User: The target is a LysR family transcriptional regulator from Bradyrhizobium, possibly just one domain of it.

Target: MLRALNLPIESIRTVVAISETGSLTKAASKLGLSQPAVTAQVKRLQGLIGGQLFVKTPNGTTVTSLGELVLRQVRIILEANDQMLRLAGHGNATVHRVGLSNFFAQGLLERAGSDDFSDLFICADHSSTIRKGLIEGYIDVACIFRYGRRFRSFKNCP

Starting minibinder: SEPEFEEYFIIETRKGIKLDKKLMEELKKNPFVKKVYLLNENKILVLAKEGKIEDVLIIIFLN

Predicted starting complex, target first:
Amino acid sequence: MLRALNLPIESIRTVVAISETGSLTKAASKLGLSQPAVTAQVKRLQGLIGGQLFVKTPNGTTVTSLGELVLRQVRIILEANDQMLRLAGHGNATVHRVGLSNFFAQGLLERAGSDDFSDLFICADHSSTIRKGLIEGYIDVACIFRYGRRFRSFKNCP
Amino acid sequence: SEPEFEEYFIIETRKGIKLDKKLMEELKKNPFVKKVYLLNENKILVLAKEGKIEDVLIIIFLN
Repeated sequence: MLRALNLPIESIRTVVAISETGSLTKAASKLGLSQPAVTAQVKRLQGLIGGQLFVKTPNGTTVTSLGELVLRQVRIILEANDQMLRLAGHGNATVHRVGLSNFFAQGLLERAGSDDFSDLFICADHSSTIRKGLIEGYIDVACIFRYGRRFRSFKNCP
Repeated sequence: SEPEFEEYFIIETRKGIKLDKKLMEELKKNPFVKKVYLLNENKILVLAKEGKIEDVLIIIFLN
């Protein structure tokens, strides 16, 4: 049975910064925080999780096996947090979440097997689900396949 | 002749994100694109050559 523990969002952002920089000091600088504040946030998060996410080595701070698993989930949480703020008008009005009808998704992702989508969240589903996600703000841009009769004019297009 | 069916796709952005003019220019230059219709500031319709829709999308999202 999972206890109802709340993970502090600022600590989650801090551990991501540490994983990206490899250093508590560099993460503190990146976030505009003191190093003692970063250390406290890491300690708090690790205490709530019940395990170490990082280990210090002669070459800097590295991520533990548990840390790799936790950081994957933490990045999903942060992206959701940031999307909520973007929907409210914070930050740039740019595309971060792409919805693709299933028709496109496999072919596109196979051809783009590189890191070209590294800054994007990609969701593939039925066109109706993708359109719903667009309306609800879960998706920023949708690419929907259509097959239909030749257009006589745009007057008949919804 | 007989009724014709066409393959096309719609690119649509949510409220608050306008379609980029650069995107429209790239689509019009694409050799696999037959026609582009700007339906409104958030929605375009792209008619692609048969079997080429994925090639058009790759150019849009990867370049």

How does the binder sit?

Expert: Its first strand pairs with the target strand around A142 to R146, and the loop after it reaches target D140. Its second helix lies against target F104, L108, R111 and F117. Nothing here is measured in a lab: structures and effects alike come from computer predictions of the interface.

User: What does L45F, in the binder's third strand, do?

Expert: The predicted effect is neutral, so the start remains the running best. Leucine touches target F154, whereas phenylalanine meets F151 and C157, apparently an even trade of nonpolar contacts.

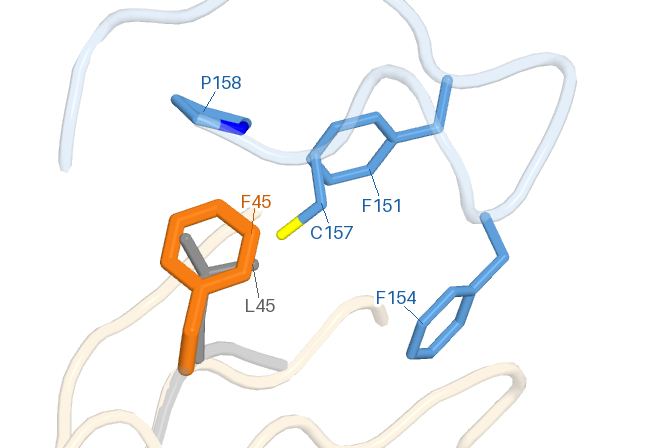
L45F near target F151, F154 and C157, with the old side chain gray, the new one orange and target residues blue. Only one of the repeated predictions is pictured each time, with dashes for its possible hydrogen bonds; a bond that most other predictions lack is treated as absent in the text.

User: And D55N, in the second helix?

Expert: It makes no real difference to the prediction and is not kept. A salt bridge to target R111 becomes a hydrogen bond, suggesting that the charge here is dispensable.

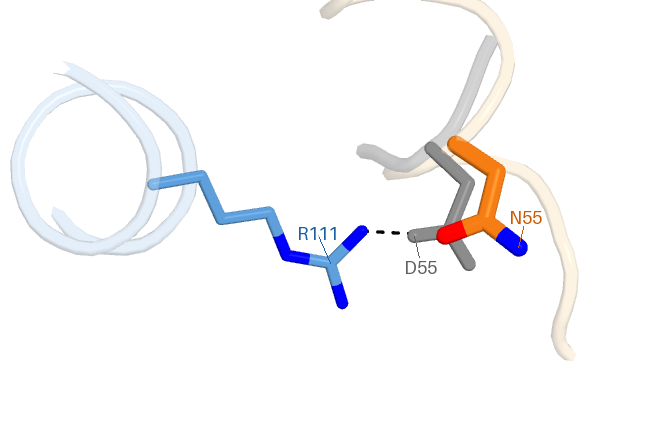
D55N beside target R111.

User: What about F5N, in the opening loop?

Expert: The predicted effect is positive, making this the running best. Phenylalanine rests against target Y147, G148 and R149, while asparagine has no lasting partner. Neighboring binder residues lose contacts too, so the contacts do not explain the gain.

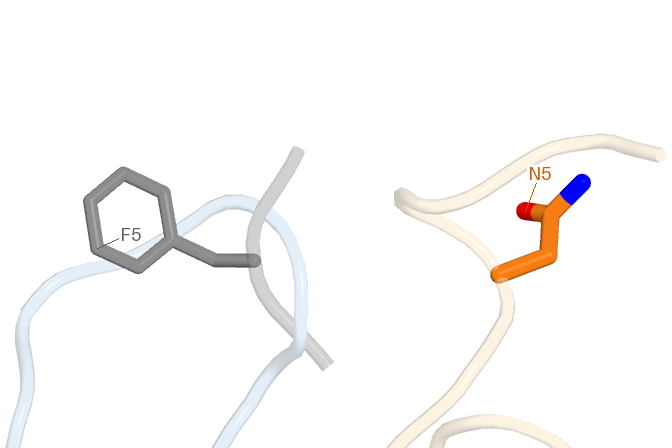
F5N, with the old binder overlaid on the new pose and no target residue near enough to draw.

User: How does I53A fare in the second helix?

Expert: It comes out neutral in the prediction and is left behind. Alanine keeps the contact with target F104 and gives up R146, so bulk seems optional here.

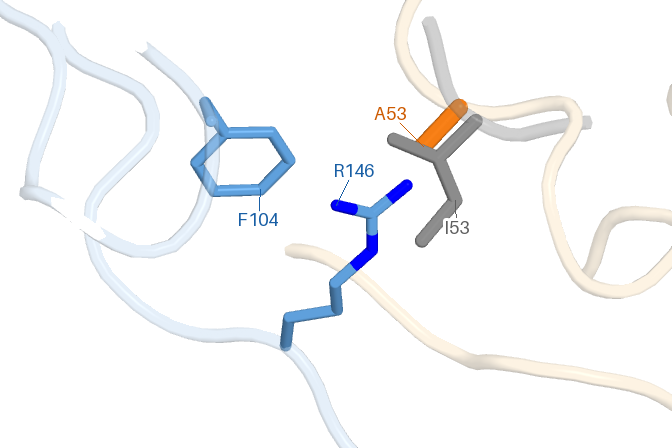
I53A with target F104 and R146.

User: Suppose a step combines E7D in the first strand with R14K in the following loop.

Expert: The predicted effect is strongly negative, and both are dropped. The shorter aspartate loses glutamate's salt bridge to target R146. Lysine keeps arginine's bonds to target D140, while trading L87 for L134 and G137. The lost bridge may matter, but neither substitution is isolated.

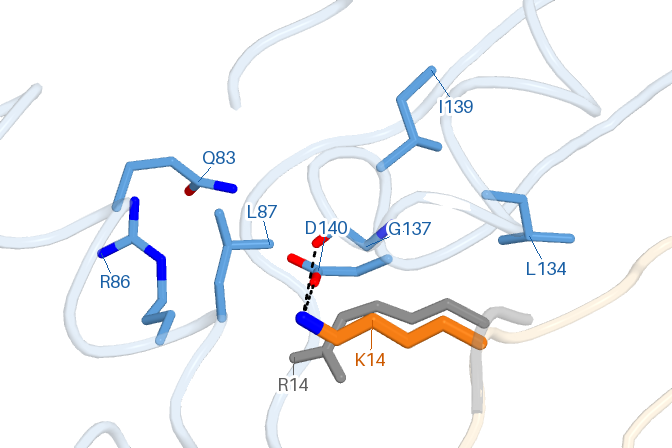
R14K among target L87, L134, G137 and D140.

User: And R14K with I10D, in the first strand?

Expert: This pair has a positive predicted effect and joins the running best. Where isoleucine only grazes the target, aspartate forms a salt bridge to R146 and a backbone hydrogen bond to I144. Lysine holds target D140 and adds a salt bridge to E79 and a hydrogen bond to G137's backbone. Complementary charges plausibly help, though credit cannot be divided. The result also casts suspicion on E7D in the previous step.

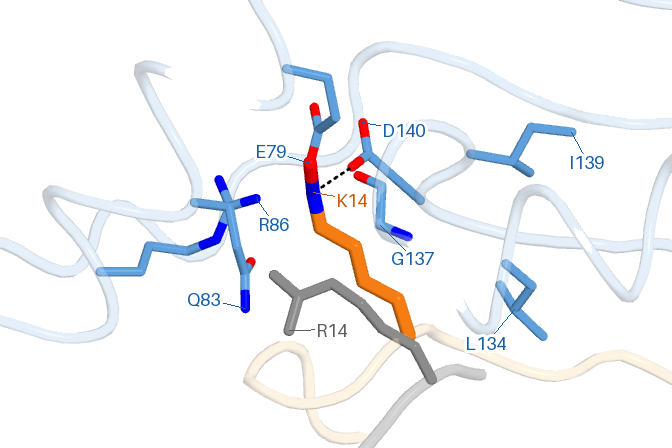
R14K with target E79, L134, G137 and D140.

User: What happens with L57H, in the second helix?

Expert: The effect is predicted to be sharply negative, so leucine stays. It nestles against target F104, L108 and C143, whereas histidine yields no reliable binding arrangement. A polar ring probably suits this greasy patch poorly.

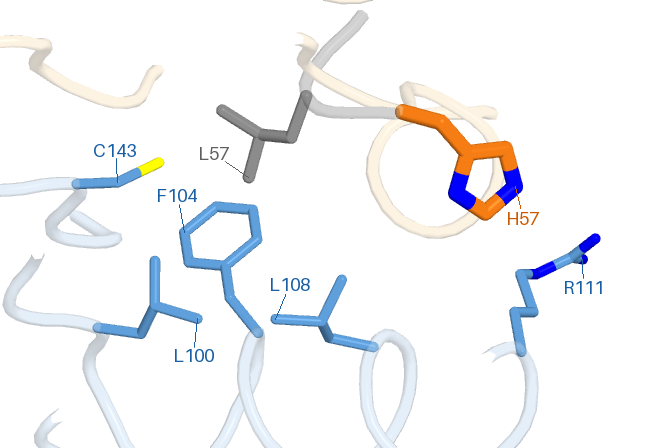
L57H laid against target F104, L108 and C143.

User: How about Y8Q, in the first strand?

Expert: Its predicted effect is positive, and it enters the running best. Glutamine retains tyrosine's backbone hydrogen bonds to target R146 and Y147, and its packing against Y147. Elsewhere, binder E54 gains a salt bridge to target R111 and F61 reaches target F117. The benefit may be indirect, since the local contacts are unchanged.

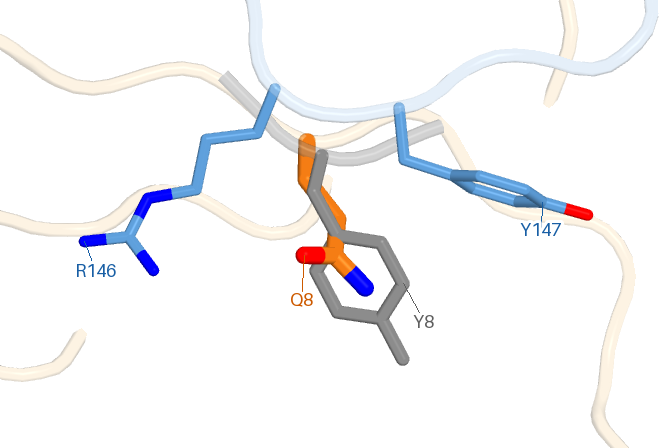
Y8Q alongside target R146 and Y147.

User: What does E7L do in that strand?

Expert: The predicted effect is negative, and glutamate stays. Its salt bridge, now to target R150, gives way to leucine touching F103, and binder E54 loses its bridge to target R111. Together with E7D, this suggests a need for both charge and reach.

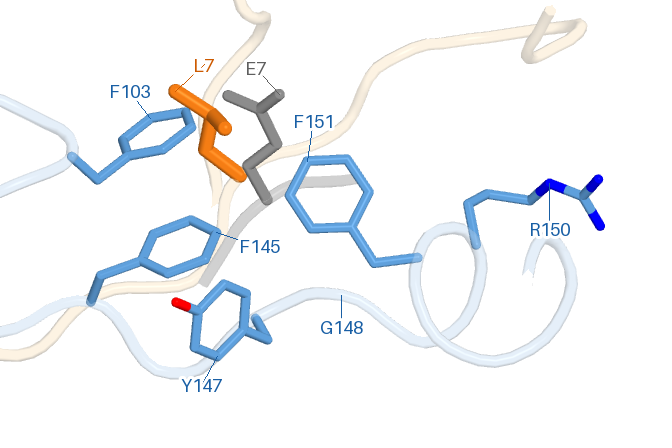
E7L with target F103 and R150.

User: And E54D with F61I, both in the second helix?

Expert: Together they have a large negative predicted effect and are discarded. Glutamate bridges to target R111 and R150 and lies against F104, G107 and L108; aspartate keeps only G107. Isoleucine preserves much of phenylalanine's packing, exchanging target C143 for L108. Lost reach at binder position 54 is a plausible cause, but either substitution could contribute.

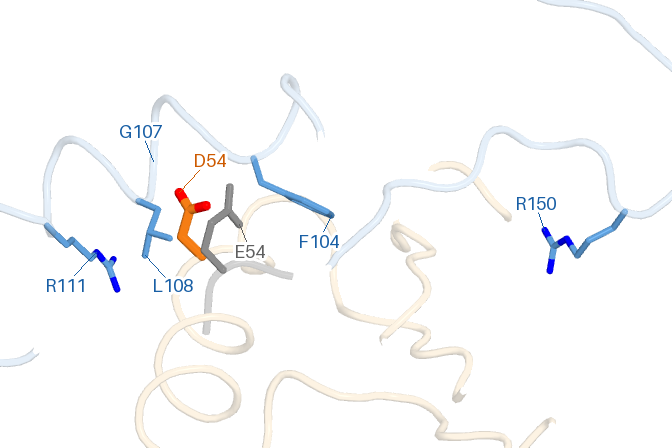
E54D near target F104, G107, L108, R111 and R150.

User: What about F61E alone?

Expert: The prediction shows a strongly negative effect, with no dependable pose, so phenylalanine remains. Its ring sits among target V98, F117, L120 and C143, where burying a charge is probably costly.

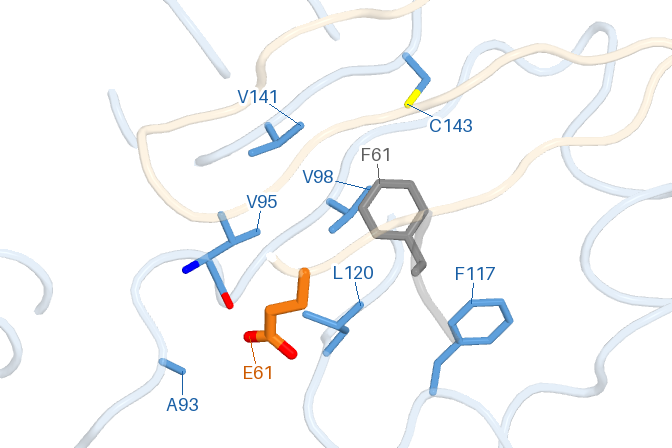
F61E overlaid on the earlier pose, near target V98, F117, L120 and C143.

User: And its neighbor, L62Y?

Expert: The predicted effect is heavily negative, and it is not adopted. Leucine touches target D116 and F117, tyrosine only D116. Binder E7 and Q8 also lose bonds to the target, so the larger ring may disturb the overall fit.

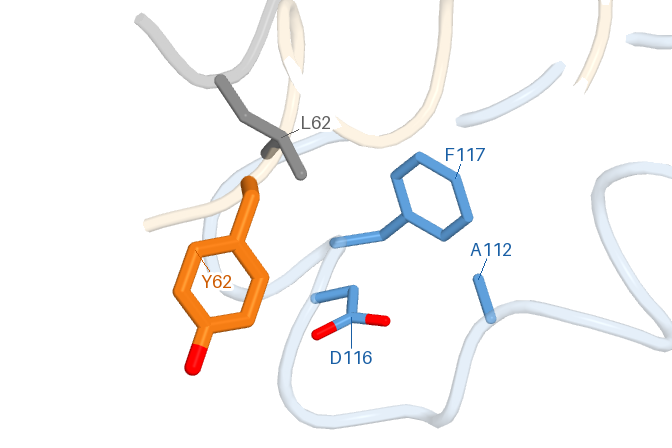
L62Y beside target D116 and F117.

User: How does G51Y fare, in the loop before that helix?

Expert: A large negative effect is predicted, so glycine stays. Glycine hardly meets the target, whereas tyrosine presses against F103 and F104. The binder shifts, losing E7's bridge to target R150 and Q8's backbone bond to target Y147. The added bulk may displace it.

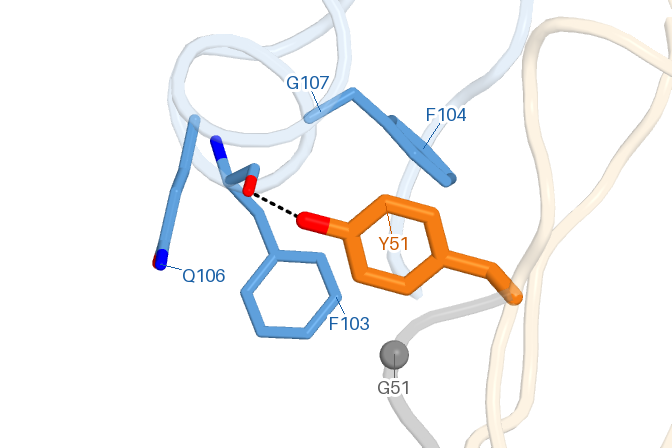
G51Y near target F103 and F104, with the old binder overlaid on the new pose.

User: What about E6T, where the first strand begins?

Expert: This is strongly negative in the prediction and is set aside. Glutamate merely brushes target Y147 and G148, and threonine brushes R149, which explains little. Binder Q8 does lose its hold on target Y147, hinting at disturbed strand pairing.

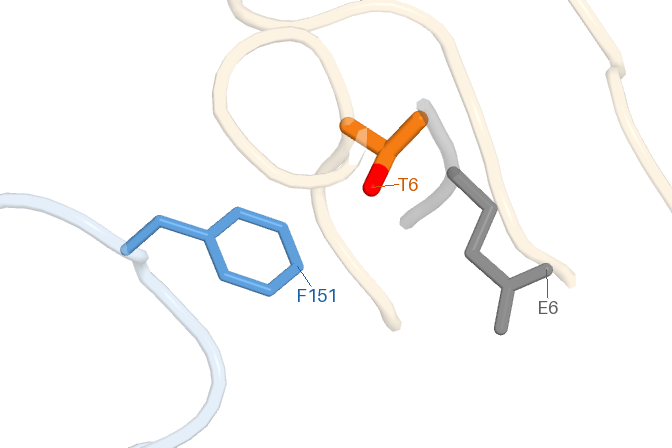
E6T with target F151.

User: And N5E, back in the opening loop?

Expert: The predicted effect is neutral, leaving the running best unchanged. Asparagine barely reaches target R149, and glutamate forms a salt bridge with it. Exposure to water may make that bridge worth little.

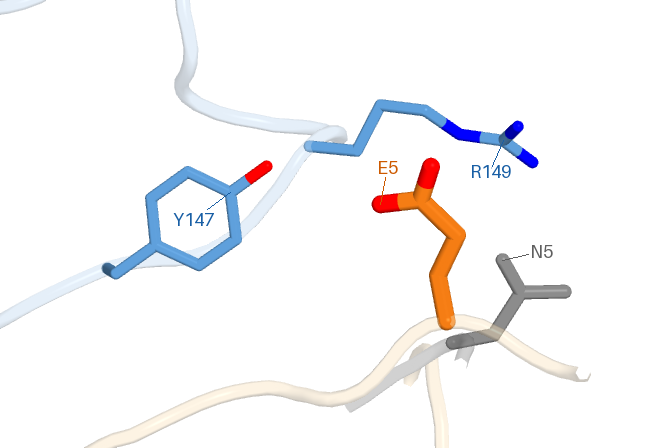
N5E near target Y147 and R149.

User: What does I58P do in the second helix?

Expert: Its effect is predicted to be negative, so isoleucine is retained. Proline keeps target L108 but loses R111, and binder L62 loses target F117. Lacking a backbone NH, proline may distort the helix.

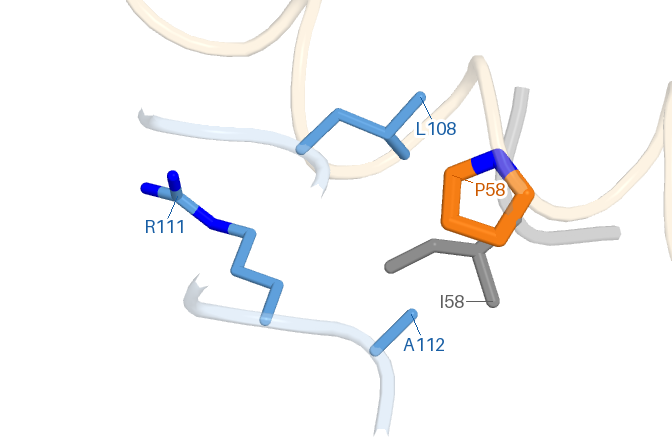
I58P with target L108 and R111.

User: How about E12M in the first strand, with K14H?

Expert: The pair's predicted effect is strongly negative, and neither is kept. Methionine still touches target L134 but loses glutamate's salt bridge to R131 and backbone bond to A142. Histidine keeps only the backbone bond to target D140, losing lysine's bridges to E79 and D140. The pose shifts, perhaps from the lost charge pairing, though the blame cannot be split.

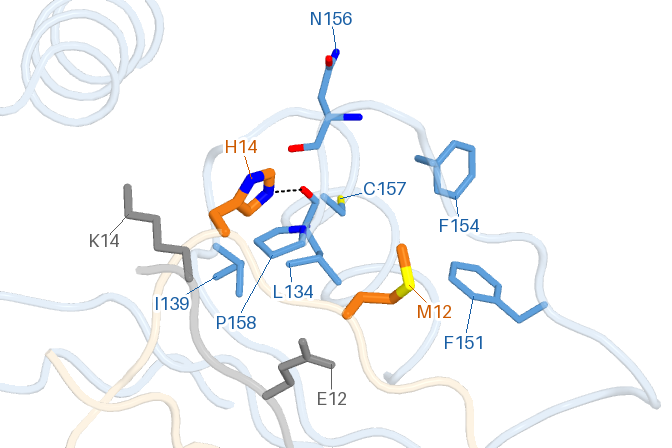
K14H and E12M near target L134 and I139, with the old binder overlaid on the new pose.

User: And F9M, in the same strand?

Expert: The predicted effect is severely negative, with no trustworthy pose, so phenylalanine stays. It only skims target C143 to R146, so direct contacts do not explain this. The ring might support the binder's own fold.

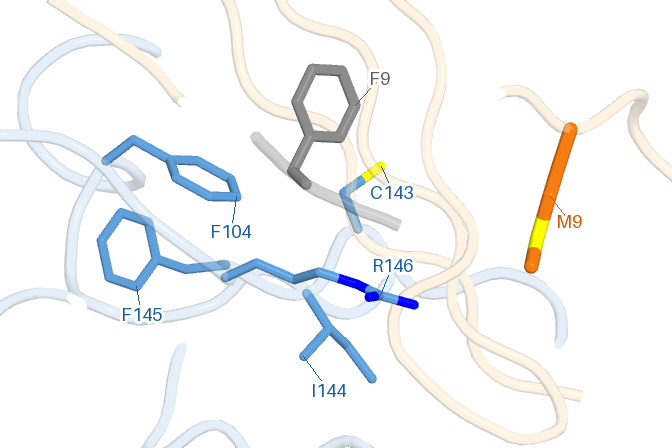
F9M overlaid on the earlier pose, near target F104 and C143 to R146.

User: What about E12D with I17L, in the loop after that strand?

Expert: Again a large negative effect is predicted, and both are dropped. Glutamate engages target R131, L134 and A142, and isoleucine touches D140; the variant has no convincing pose. Aspartate may be too short, but I17L could also be responsible.

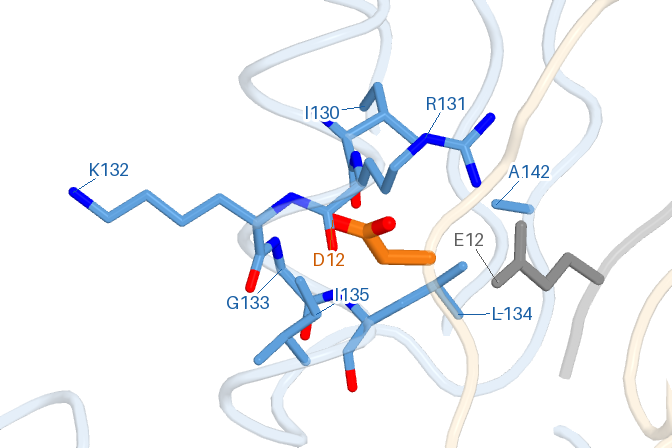
E12D overlaid on the earlier pose, near target R131, L134 and A142.

User: Which design is best overall?

Expert: The one carrying F5N, Y8Q, I10D and R14K. Their combined predicted effect is strongly positive relative to the start, and the interface is modelled with confidence.

Final design: SEPENEEQFDIETKKGIKLDKKLMEELKKNPFVKKVYLLNENKILVLAKEGKIEDVLIIIFLN

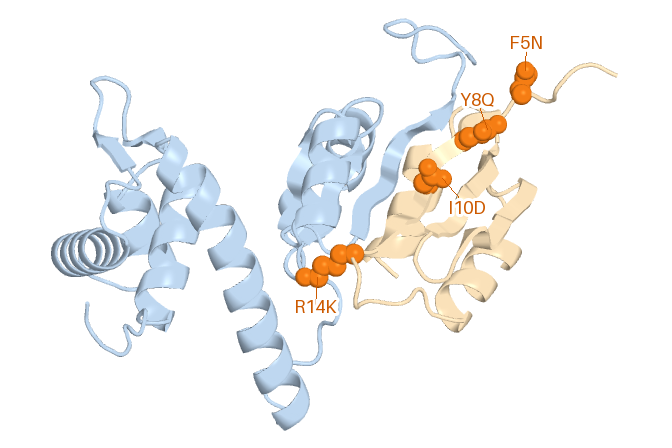
The final complex, with the target pale blue, the binder pale orange and side chains that differ from the start as orange spheres.

User: What does this target want from a binder?

Expert: The predictions favor a paired strand with acidic side chains facing the target's arginines: binder E7 toward R150, D10 toward R131 and R146, and E12 toward R131. Binder Q8 supplies backbone pairing, and K14 meets target E79 and D140. The evidence for positions 10, 12 and 14 comes only from combined substitutions.

They also favor an intact helix with nonpolar L57, I58, F61 and L62 covering the target's F104, L108, F117 and C143, and a long acidic E54 reaching target R111 and R150, though E54 is never varied alone. Binder positions 45, 53 and 55 tolerate the substitutions tried, and position 5 does better polar than as phenylalanine.

The predictions argue against polar or charged groups at binder positions 57 and 61, proline in the helix, tyrosine at 51 or 62, and probably shortening the bridging glutamates. They also favor keeping binder E6 and F9, although both barely meet the target.